# Editing a minibinder against a Chryseobacterium HNH/ENDO VII nuclease

The target is a Chryseobacterium protein, or possibly one domain of it, from a nuclease family of the HNH/ENDO VII superfamily with conserved AHH.

Target sequence: MAKEFEQAHHLIPIELITNQKVGEFIRKAINGGFEFNGKINAKWLKQFSSKFEHLKDGVHASHPQYTNRVVDFIENTVKTELGKSLSQVSKQEAKEVLEIVSQSLDEIITVNKNMKINDIIF

Starting binder sequence: SKEAIKLIEELEKLSRRIAKYSKKIKKEINSKKITQKDLNHLLIIFHGFIAKFKKTHEELEEVLA

A model of the two together, with the target as the first chain:
């Protein structure tokens, strides 16, 4: 029997803070004022529990493809918004880009509310 | 109030971004060279700006209420 729970989810996943491609950019954005643990980067997602799905960090472990797509999305958004490499942006620019990235991810997940986030293509 | 003016200025900024993405999306559709992935990326950012505009407008209404 499955139970329905809601769990807070980082729209930009926490493991990306140390990611080889975007980690430095994300840390720069945080230094510029991006509230990584704030409401702008949080979304409550439905979660079903079963004896095979009772994992302490199941949300984190259940979306590696989502996480990789977020990496690509960040890189592409910086290019589209600013025409710069990740290393060339200011702290304020990085903050503003991540705010739009978080809002865009929120919208994608909302539109695809009946899908696992790992299955959402973007 | 200072708070209301700040929110109005943010709405102006978001309007310019929304207009930019609308024009870019139209151009890319007409070019027929954009990949589905790149088009989806533009549409996703576009909707992100629209959502932020709506939230900012709601904040302004609360400040002015």
């Amino acid at each position: 029997m499955a139970k329905e729970f809601e769990q807070a989810h980082h729209l930009i996943p926490i493991e990306l803070i140390t990611n080889q491609k975007v980690g430095e950019f994300i840390r720069k954005a945080i230094n510029g004022g991006f509230e990584f643990n704030g409401k702008i980067n949080a979304k409550w997602l439905k979660q079903f529990s079963s004896k095979f799905e009772h994992l302490k960090d199941g949300v984190h472990a259940s979306h590696p493809q989502y996480t990789n797509r977020v990496v690509d999305f960040i890189e592409n958004t910086v290019k589209t918004e600013l025409g710069k490499s990740l290393s060339q942006v200011s702290k304020q620019e990085a903050k503003e880009v991540l705010e739009i990235v978080s809002q865009s991810l929120d919208e994608i997940i909302t539109v695809n509310k009946n899908m696992k986030i790992n299955d959402i293509i973007f | 109030s200072k708070e209301a003016i700040k929110l109005i200025e943010e709405l102006e900024k978001l309007s310019r971004r929304i207009a930019k993405y609308s024009k870019k999306i139209k151009k890319e559709i007409n070019s027929k060279k954009i990949t589905q992935k790149d088009l989806n990326h533009l549409l996703i950012i576009f909707h992100g700006f629209i959502a932020k505009f709506k939230k900012t407008h709601e904040e302004l209404e609360e400040v002015l209420a």

All structures and effects on binding described here come from computation, and none has been measured.

## Leu42Gly

The Leu42Gly variant is predicted to bind about as well as the starting design, which serves as the reference. Leu42, on the binder's second helix, only grazes target Thr80, and glycine makes no lasting contact. Nearby, binder His41 and Ile45 gain packing while Ile44 loses its hold on target Ser104. The leucine seems dispensable, but the edit is not kept.

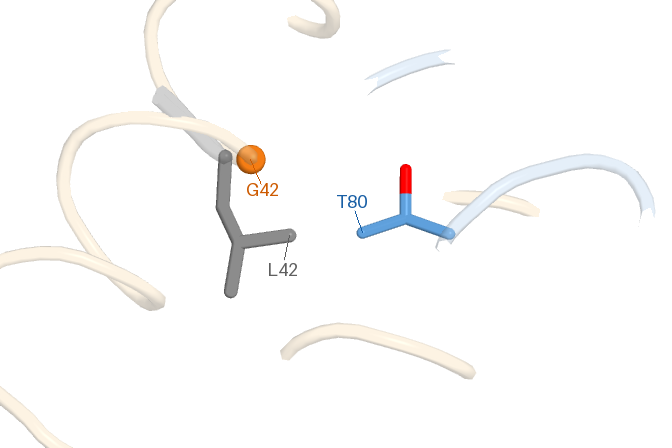
Leu42Gly beside target Thr80, with the old side chain in gray, the new residue in orange and the target in blue. Here and below, any dashes link polar atoms that lie close in one sampled model; the text follows the consensus of the predictions, so the two can differ.

## Arg17Glu

With Arg17Glu, the prediction is weaker binding. Arg17, on the binder's first helix, forms a salt bridge with target Glu81, whereas the variant cannot be placed reliably on the target. Replacing an attractive charge pair with like charges is a plausible cause. Arginine stays.

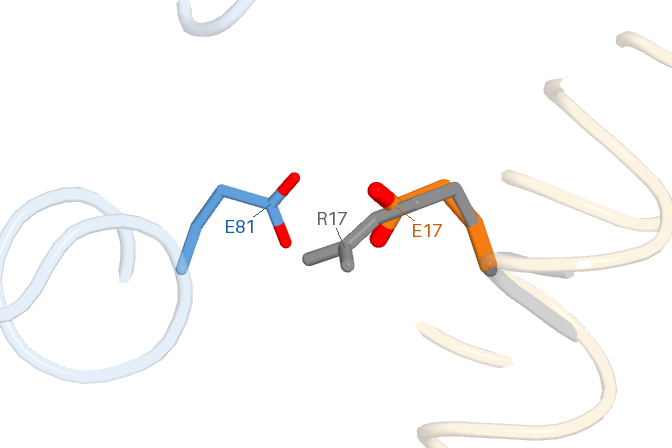
Arg17Glu beside target Glu81.

## Arg17Val

The Arg17Val variant looks, in the prediction, like a far worse binder than the reference. Valine cannot form the salt bridge to target Glu81, and again no dependable binding position emerges. Since neutral valine fares even worse than glutamate, repulsion cannot be the whole story. Loss of the arginine probably hurts both variants, and valine's poor fit to helices may add to the cost. The edit is dropped.

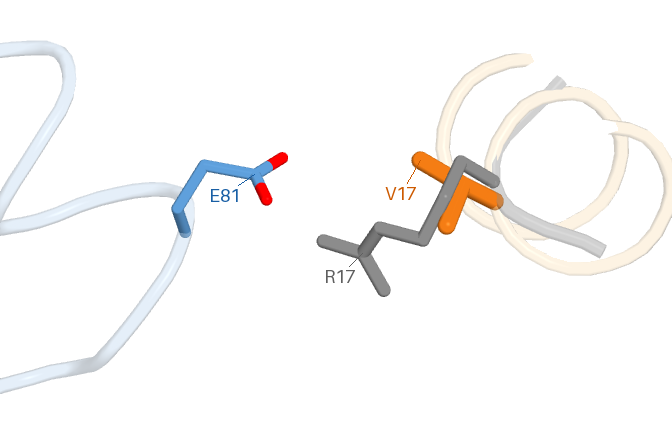
Arg17Val near target Glu81, with the variant laid onto the reference's pose.

## His47Arg

The His47Arg variant, set against the reference, is a stronger predicted binder. His47, on the binder's second helix, just brushes target Glu107, while arginine packs against it. A long, positive side chain may suit this acidic neighbor, although no salt bridge appears in this model. The variant becomes the reference.

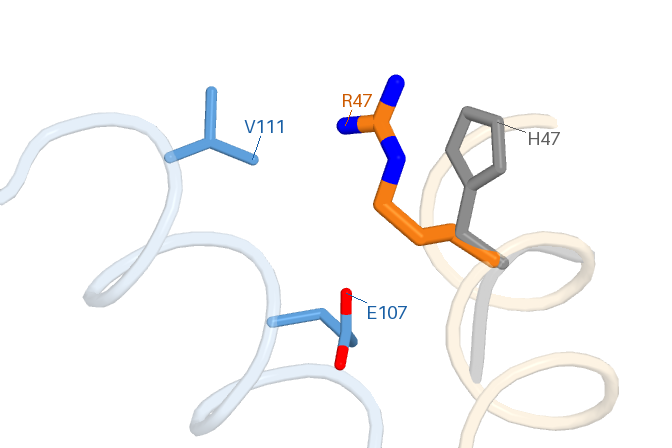
His47Arg with target Glu107 and Val111.

## Ile45Tyr

The Ile45Tyr variant is expected to bind much less tightly than the reference. Ile45, on the binder's second helix, rests against target Phe73 and Thr77. With tyrosine, the binder's placement becomes uncertain, which suggests that the large ring does not fit the space available. Isoleucine stays.

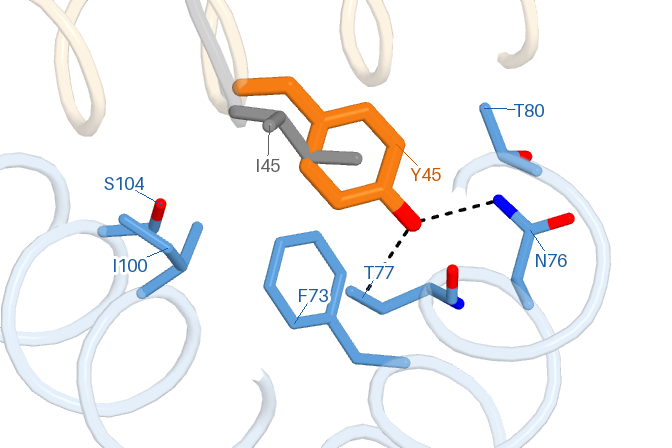
Ile45Tyr among target Phe73, Asn76, Thr77, Thr80, Ile100 and Ser104.

## Ile44Pro

For Ile44Pro, the computed result is far worse binding. Ile44, on the binder's second helix, nestles against target Phe73, Ser104, Ile108 and Phe122, and its backbone hydrogen-bonds to Ser104. The proline variant yields no trustworthy complex. Proline lacks the amide hydrogen a helix needs, so it likely distorts the backbone as well as giving up hydrophobic packing. The edit is discarded.

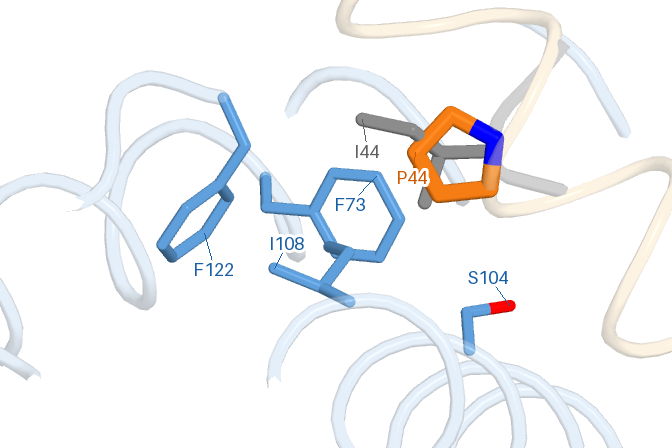
Ile44Pro with target Phe73, Ser104, Ile108 and Phe122.

## Ile45Thr

As modelled, Ile45Thr looks neither better nor worse than the reference. Packing against target Phe73 and Thr77 fades to light contact with these residues and with Ile100 and Ser104. Binder His41 loses its hydrogen bond to target Thr77, while binder Lys37 gains a possibly compensating salt bridge to target Asp72. Threonine is compact and branched like isoleucine, so beside the tyrosine result, size appears to matter more here than hydrophobicity. The reference is unchanged.

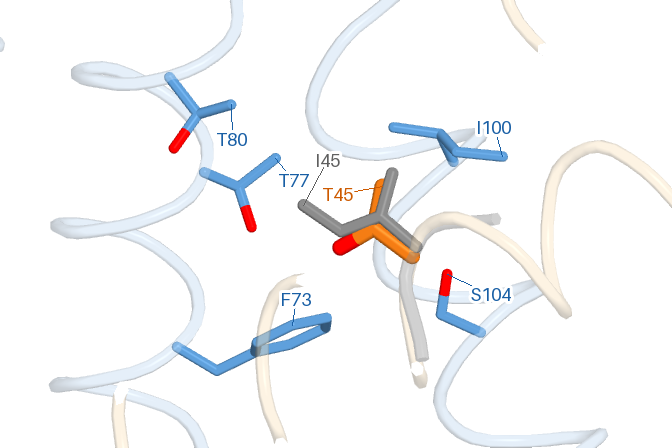
Ile45Thr among target Phe73, Thr77, Thr80, Ile100 and Ser104.

## Lys13Thr

Compared with the reference, Lys13Thr is a weaker predicted binder. Lys13 reaches from the binder's first helix to form a salt bridge with target Glu96, and the short, neutral threonine holds no stable contact. Binder Arg47 gains a salt bridge to target Glu107, apparently too little to make up the loss. Lysine stays.

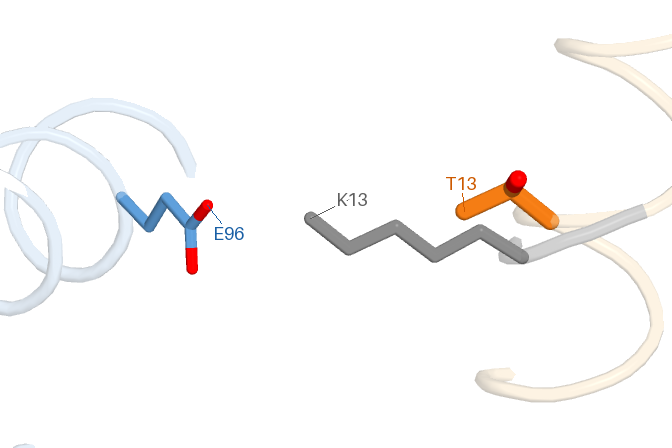
Lys13Thr beside target Glu96.

## His41Asn

The His41Asn variant should, by the prediction, bind more tightly than the reference. His41, on the binder's second helix, lies against target Phe73, Asn76 and Thr77 and hydrogen-bonds to the side chain and backbone of Thr77. Asparagine keeps only the Phe73 packing.

Farther along the helix, binder Gly48 gains a backbone hydrogen bond to target Ser104 and binder Lys52 packs against target Ile100, although binder Tyr21 loses its packing with target Glu81. The smaller residue may let the second helix settle more favorably. This variant, which also carries Arg47, becomes the reference.

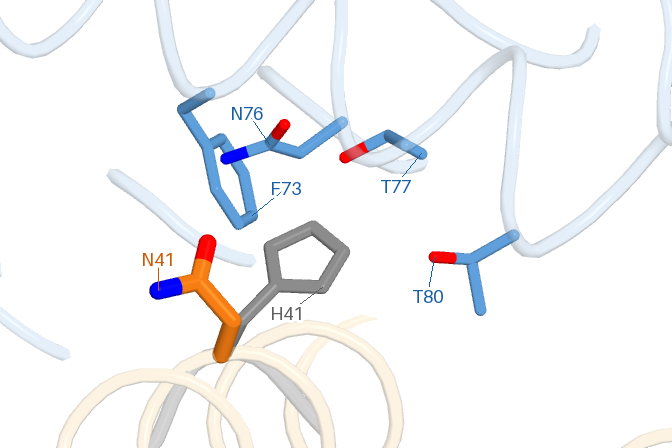
His41Asn with target Phe73, Asn76, Thr77 and Thr80.

## Tyr21Lys

With Tyr21Lys, predicted binding gets worse. Tyr21, on the binder's first helix, leans on target Thr80 and hydrogen-bonds to Glu81. Lysine packs against Glu81 and forms a salt bridge with it, but leaves Thr80, and binder Gly48 loses its bond to target Ser104. The ring's packing seems worth more than another positive charge here. Tyrosine stays.

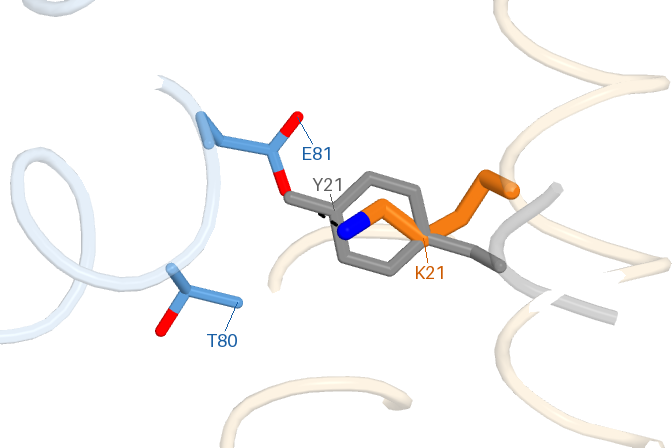
Tyr21Lys with target Thr80 and Glu81.

## Lys52Gln

The Lys52Gln variant looks like a much poorer binder in the calculation. Lys52, on the binder's second helix, pairs its charge with target Glu99 and packs against Ile100. Neutral glutamine instead lies against target Gln103. Contacts also shift along the binder's first helix, where Lys20 gains a salt bridge to target Glu81 and Lys13 loses its own to target Glu96. Lys52 may therefore help align the whole binder, and it is retained.

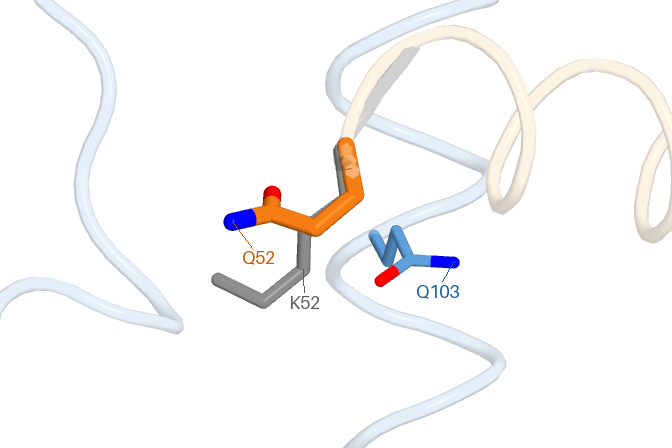
Lys52Gln near target Gln103, with the old binder laid onto the new pose.

## Ala51Ser

Set against the reference, Ala51Ser is computed to be a far weaker binder. Ala51, on the binder's second helix, packs against target Glu107. Serine keeps that contact and adds a hydrogen bond, but binder Lys13, Tyr21 and Ile44 lose interactions with target Glu96, Thr80 and Ser104, respectively. Accommodating the hydroxyl may shift the binder at a cost that outweighs the new bond. Alanine stays.

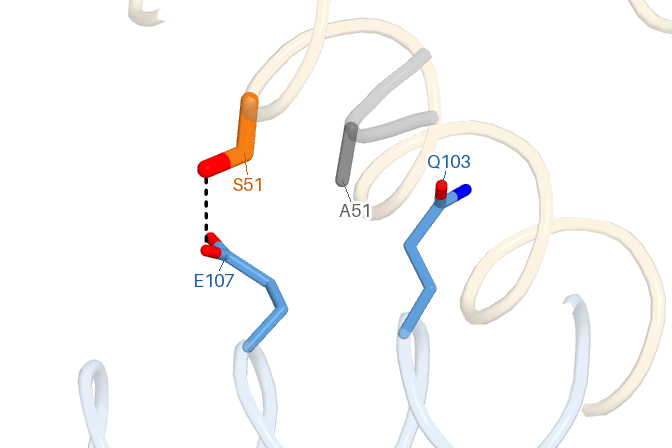
Ala51Ser with target Gln103 and Glu107.

## Asp38Leu

The Asp38Leu variant is predicted to bind far less tightly than the reference. Neither residue, early in the binder's second helix, makes persistent contact with the target. Elsewhere, binder Gly48 and Lys52 lose contacts with target Ser104 and Ile100, while binder Tyr21 and Lys37 gain contacts with target Glu81 and Phe122. These shifts do not clearly explain so large a loss. Aspartate stays.

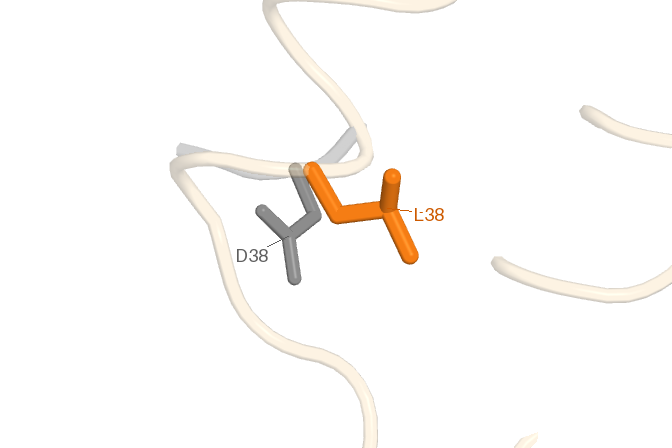
Asp38Leu, with no target residue close enough to be drawn.

## Phe49Leu

For Phe49Leu, the prediction is much weaker binding. Phe49, on the binder's second helix, packs against target Glu81 and Ile100, and leucine keeps hold of neither. The salt bridges from binder Lys13 and Arg17 also vanish, although binder Lys20 picks up target Glu81. Hydrophobicity alone seems insufficient, and the ring's reach is probably needed to span these target residues. The edit is dropped.

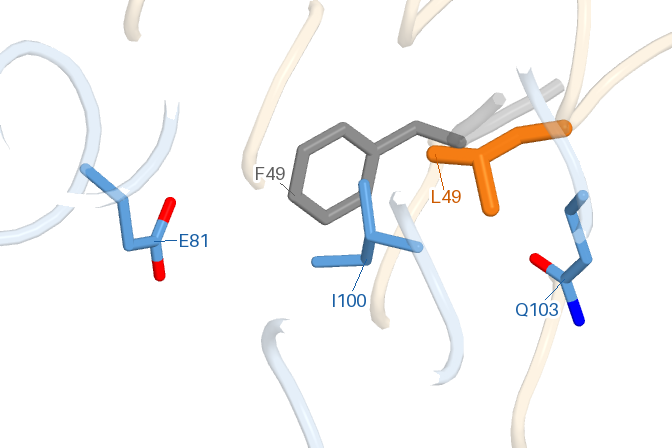
Phe49Leu with target Glu81, Ile100 and Gln103.

## Arg47Gly

As modelled, Arg47Gly looks like a better binder than the reference. Arginine's packing against target Glu107 dwindles to a glancing contact, while binder Lys52 gains packing against target Gln103. Arginine improves on histidine and glycine improves on arginine, so neither size nor charge gives a simple trend, and the contacts leave the order largely unexplained. The variant becomes the reference, with Asn41 retained.

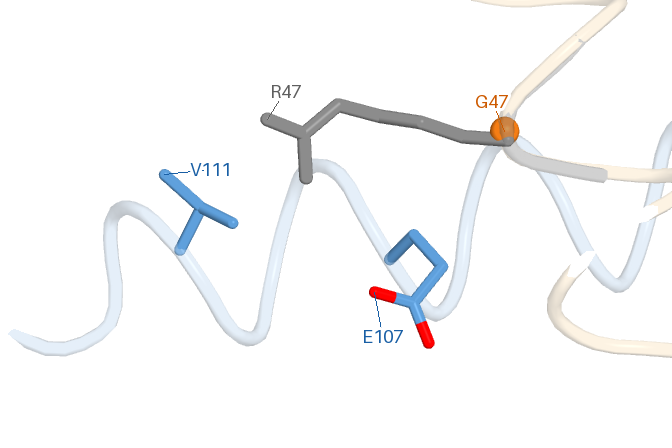
Arg47Gly with target Glu107 and Val111.

## Lys13Glu

Beside the reference, Lys13Glu is a far weaker predicted binder. The salt bridge to target Glu96 disappears, glutamate finds no stable partner, and binder Lys52 loses its packing against target Gln103. The penalty exceeds that of threonine against an earlier reference, consistent with repulsion adding to the lost attraction. Lysine stays.

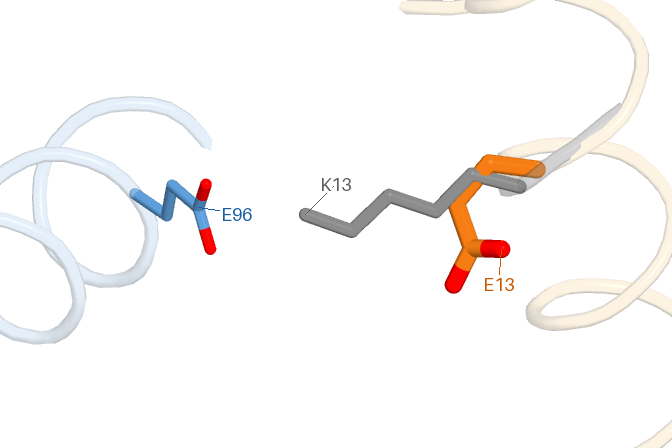
Lys13Glu beside target Glu96.

## Gly48Ser

The Gly48Ser variant is expected to bind less tightly than the reference. Gly48, on the binder's second helix, hydrogen-bonds through its backbone to target Ser104. Serine instead packs against target Gln103 and Ser104 and hydrogen-bonds to Gln103. Contacts on the binder's first helix rearrange, with Lys13 and Arg17 losing their salt bridges. Even a small side chain here may push the binder out of its preferred position. Glycine stays.

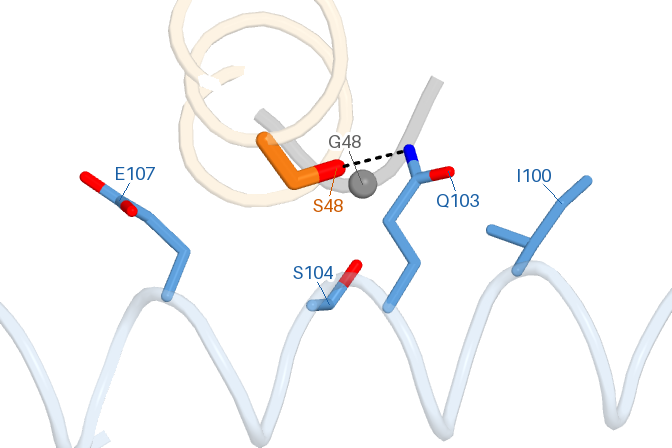
Gly48Ser among target Ile100, Gln103, Ser104 and Glu107.

## Final design: His41Asn and His47Gly

The best design carries His41Asn and His47Gly, the latter reached by way of arginine. It is predicted to bind far better than the starting design, and its interface is modelled with confidence.

Final sequence: SKEAIKLIEELEKLSRRIAKYSKKIKKEINSKKITQKDLNNLLIIFGGFIAKFKKTHEELEEVLA

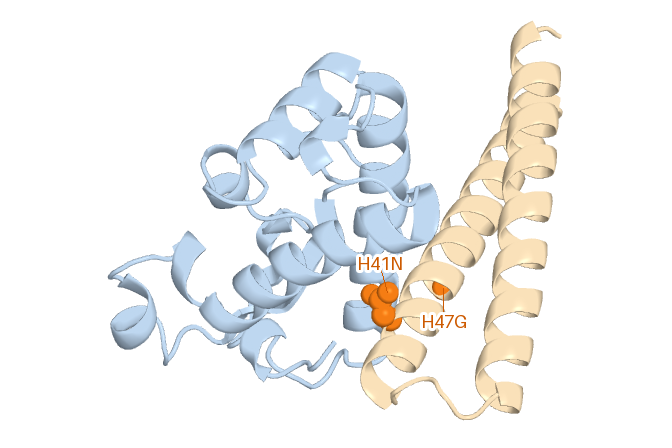
The final complex, with the target in pale blue, the binder in pale orange and the residues changed by His41Asn and His47Gly as orange spheres.

## What this target wants from a binder

The predictions favor a hydrophobic center on the binder's second helix. Ile44 meets target Phe73, Ile108 and Phe122, and the aromatic Phe49 spans target Glu81 and Ile100. Binder position 45 suits a compact, branched residue, either isoleucine or threonine. Glycine is favored at 48 and alanine at 51, while asparagine at 41 and glycine at 47 do best among the residues tried, despite making little direct contact.

Around this center, the predictions favor positive charges facing the target's acidic residues: binder Lys13, Arg17, Lys52 and the untested Lys55 pair with target Glu96, Glu81, Glu99 and Asp106, respectively. Binder Tyr21 adds packing against target Thr80 and a hydrogen bond to Glu81.

They disfavor losing the binder's positive charge at 13, 17 or 52, placing proline at 44 or tyrosine at 45, giving up the rings at 21 and 49, and replacing Asp38 with leucine. Serine at 48 or 51 is also best avoided, since its new hydrogen bond comes with lost contacts elsewhere and weaker predicted binding.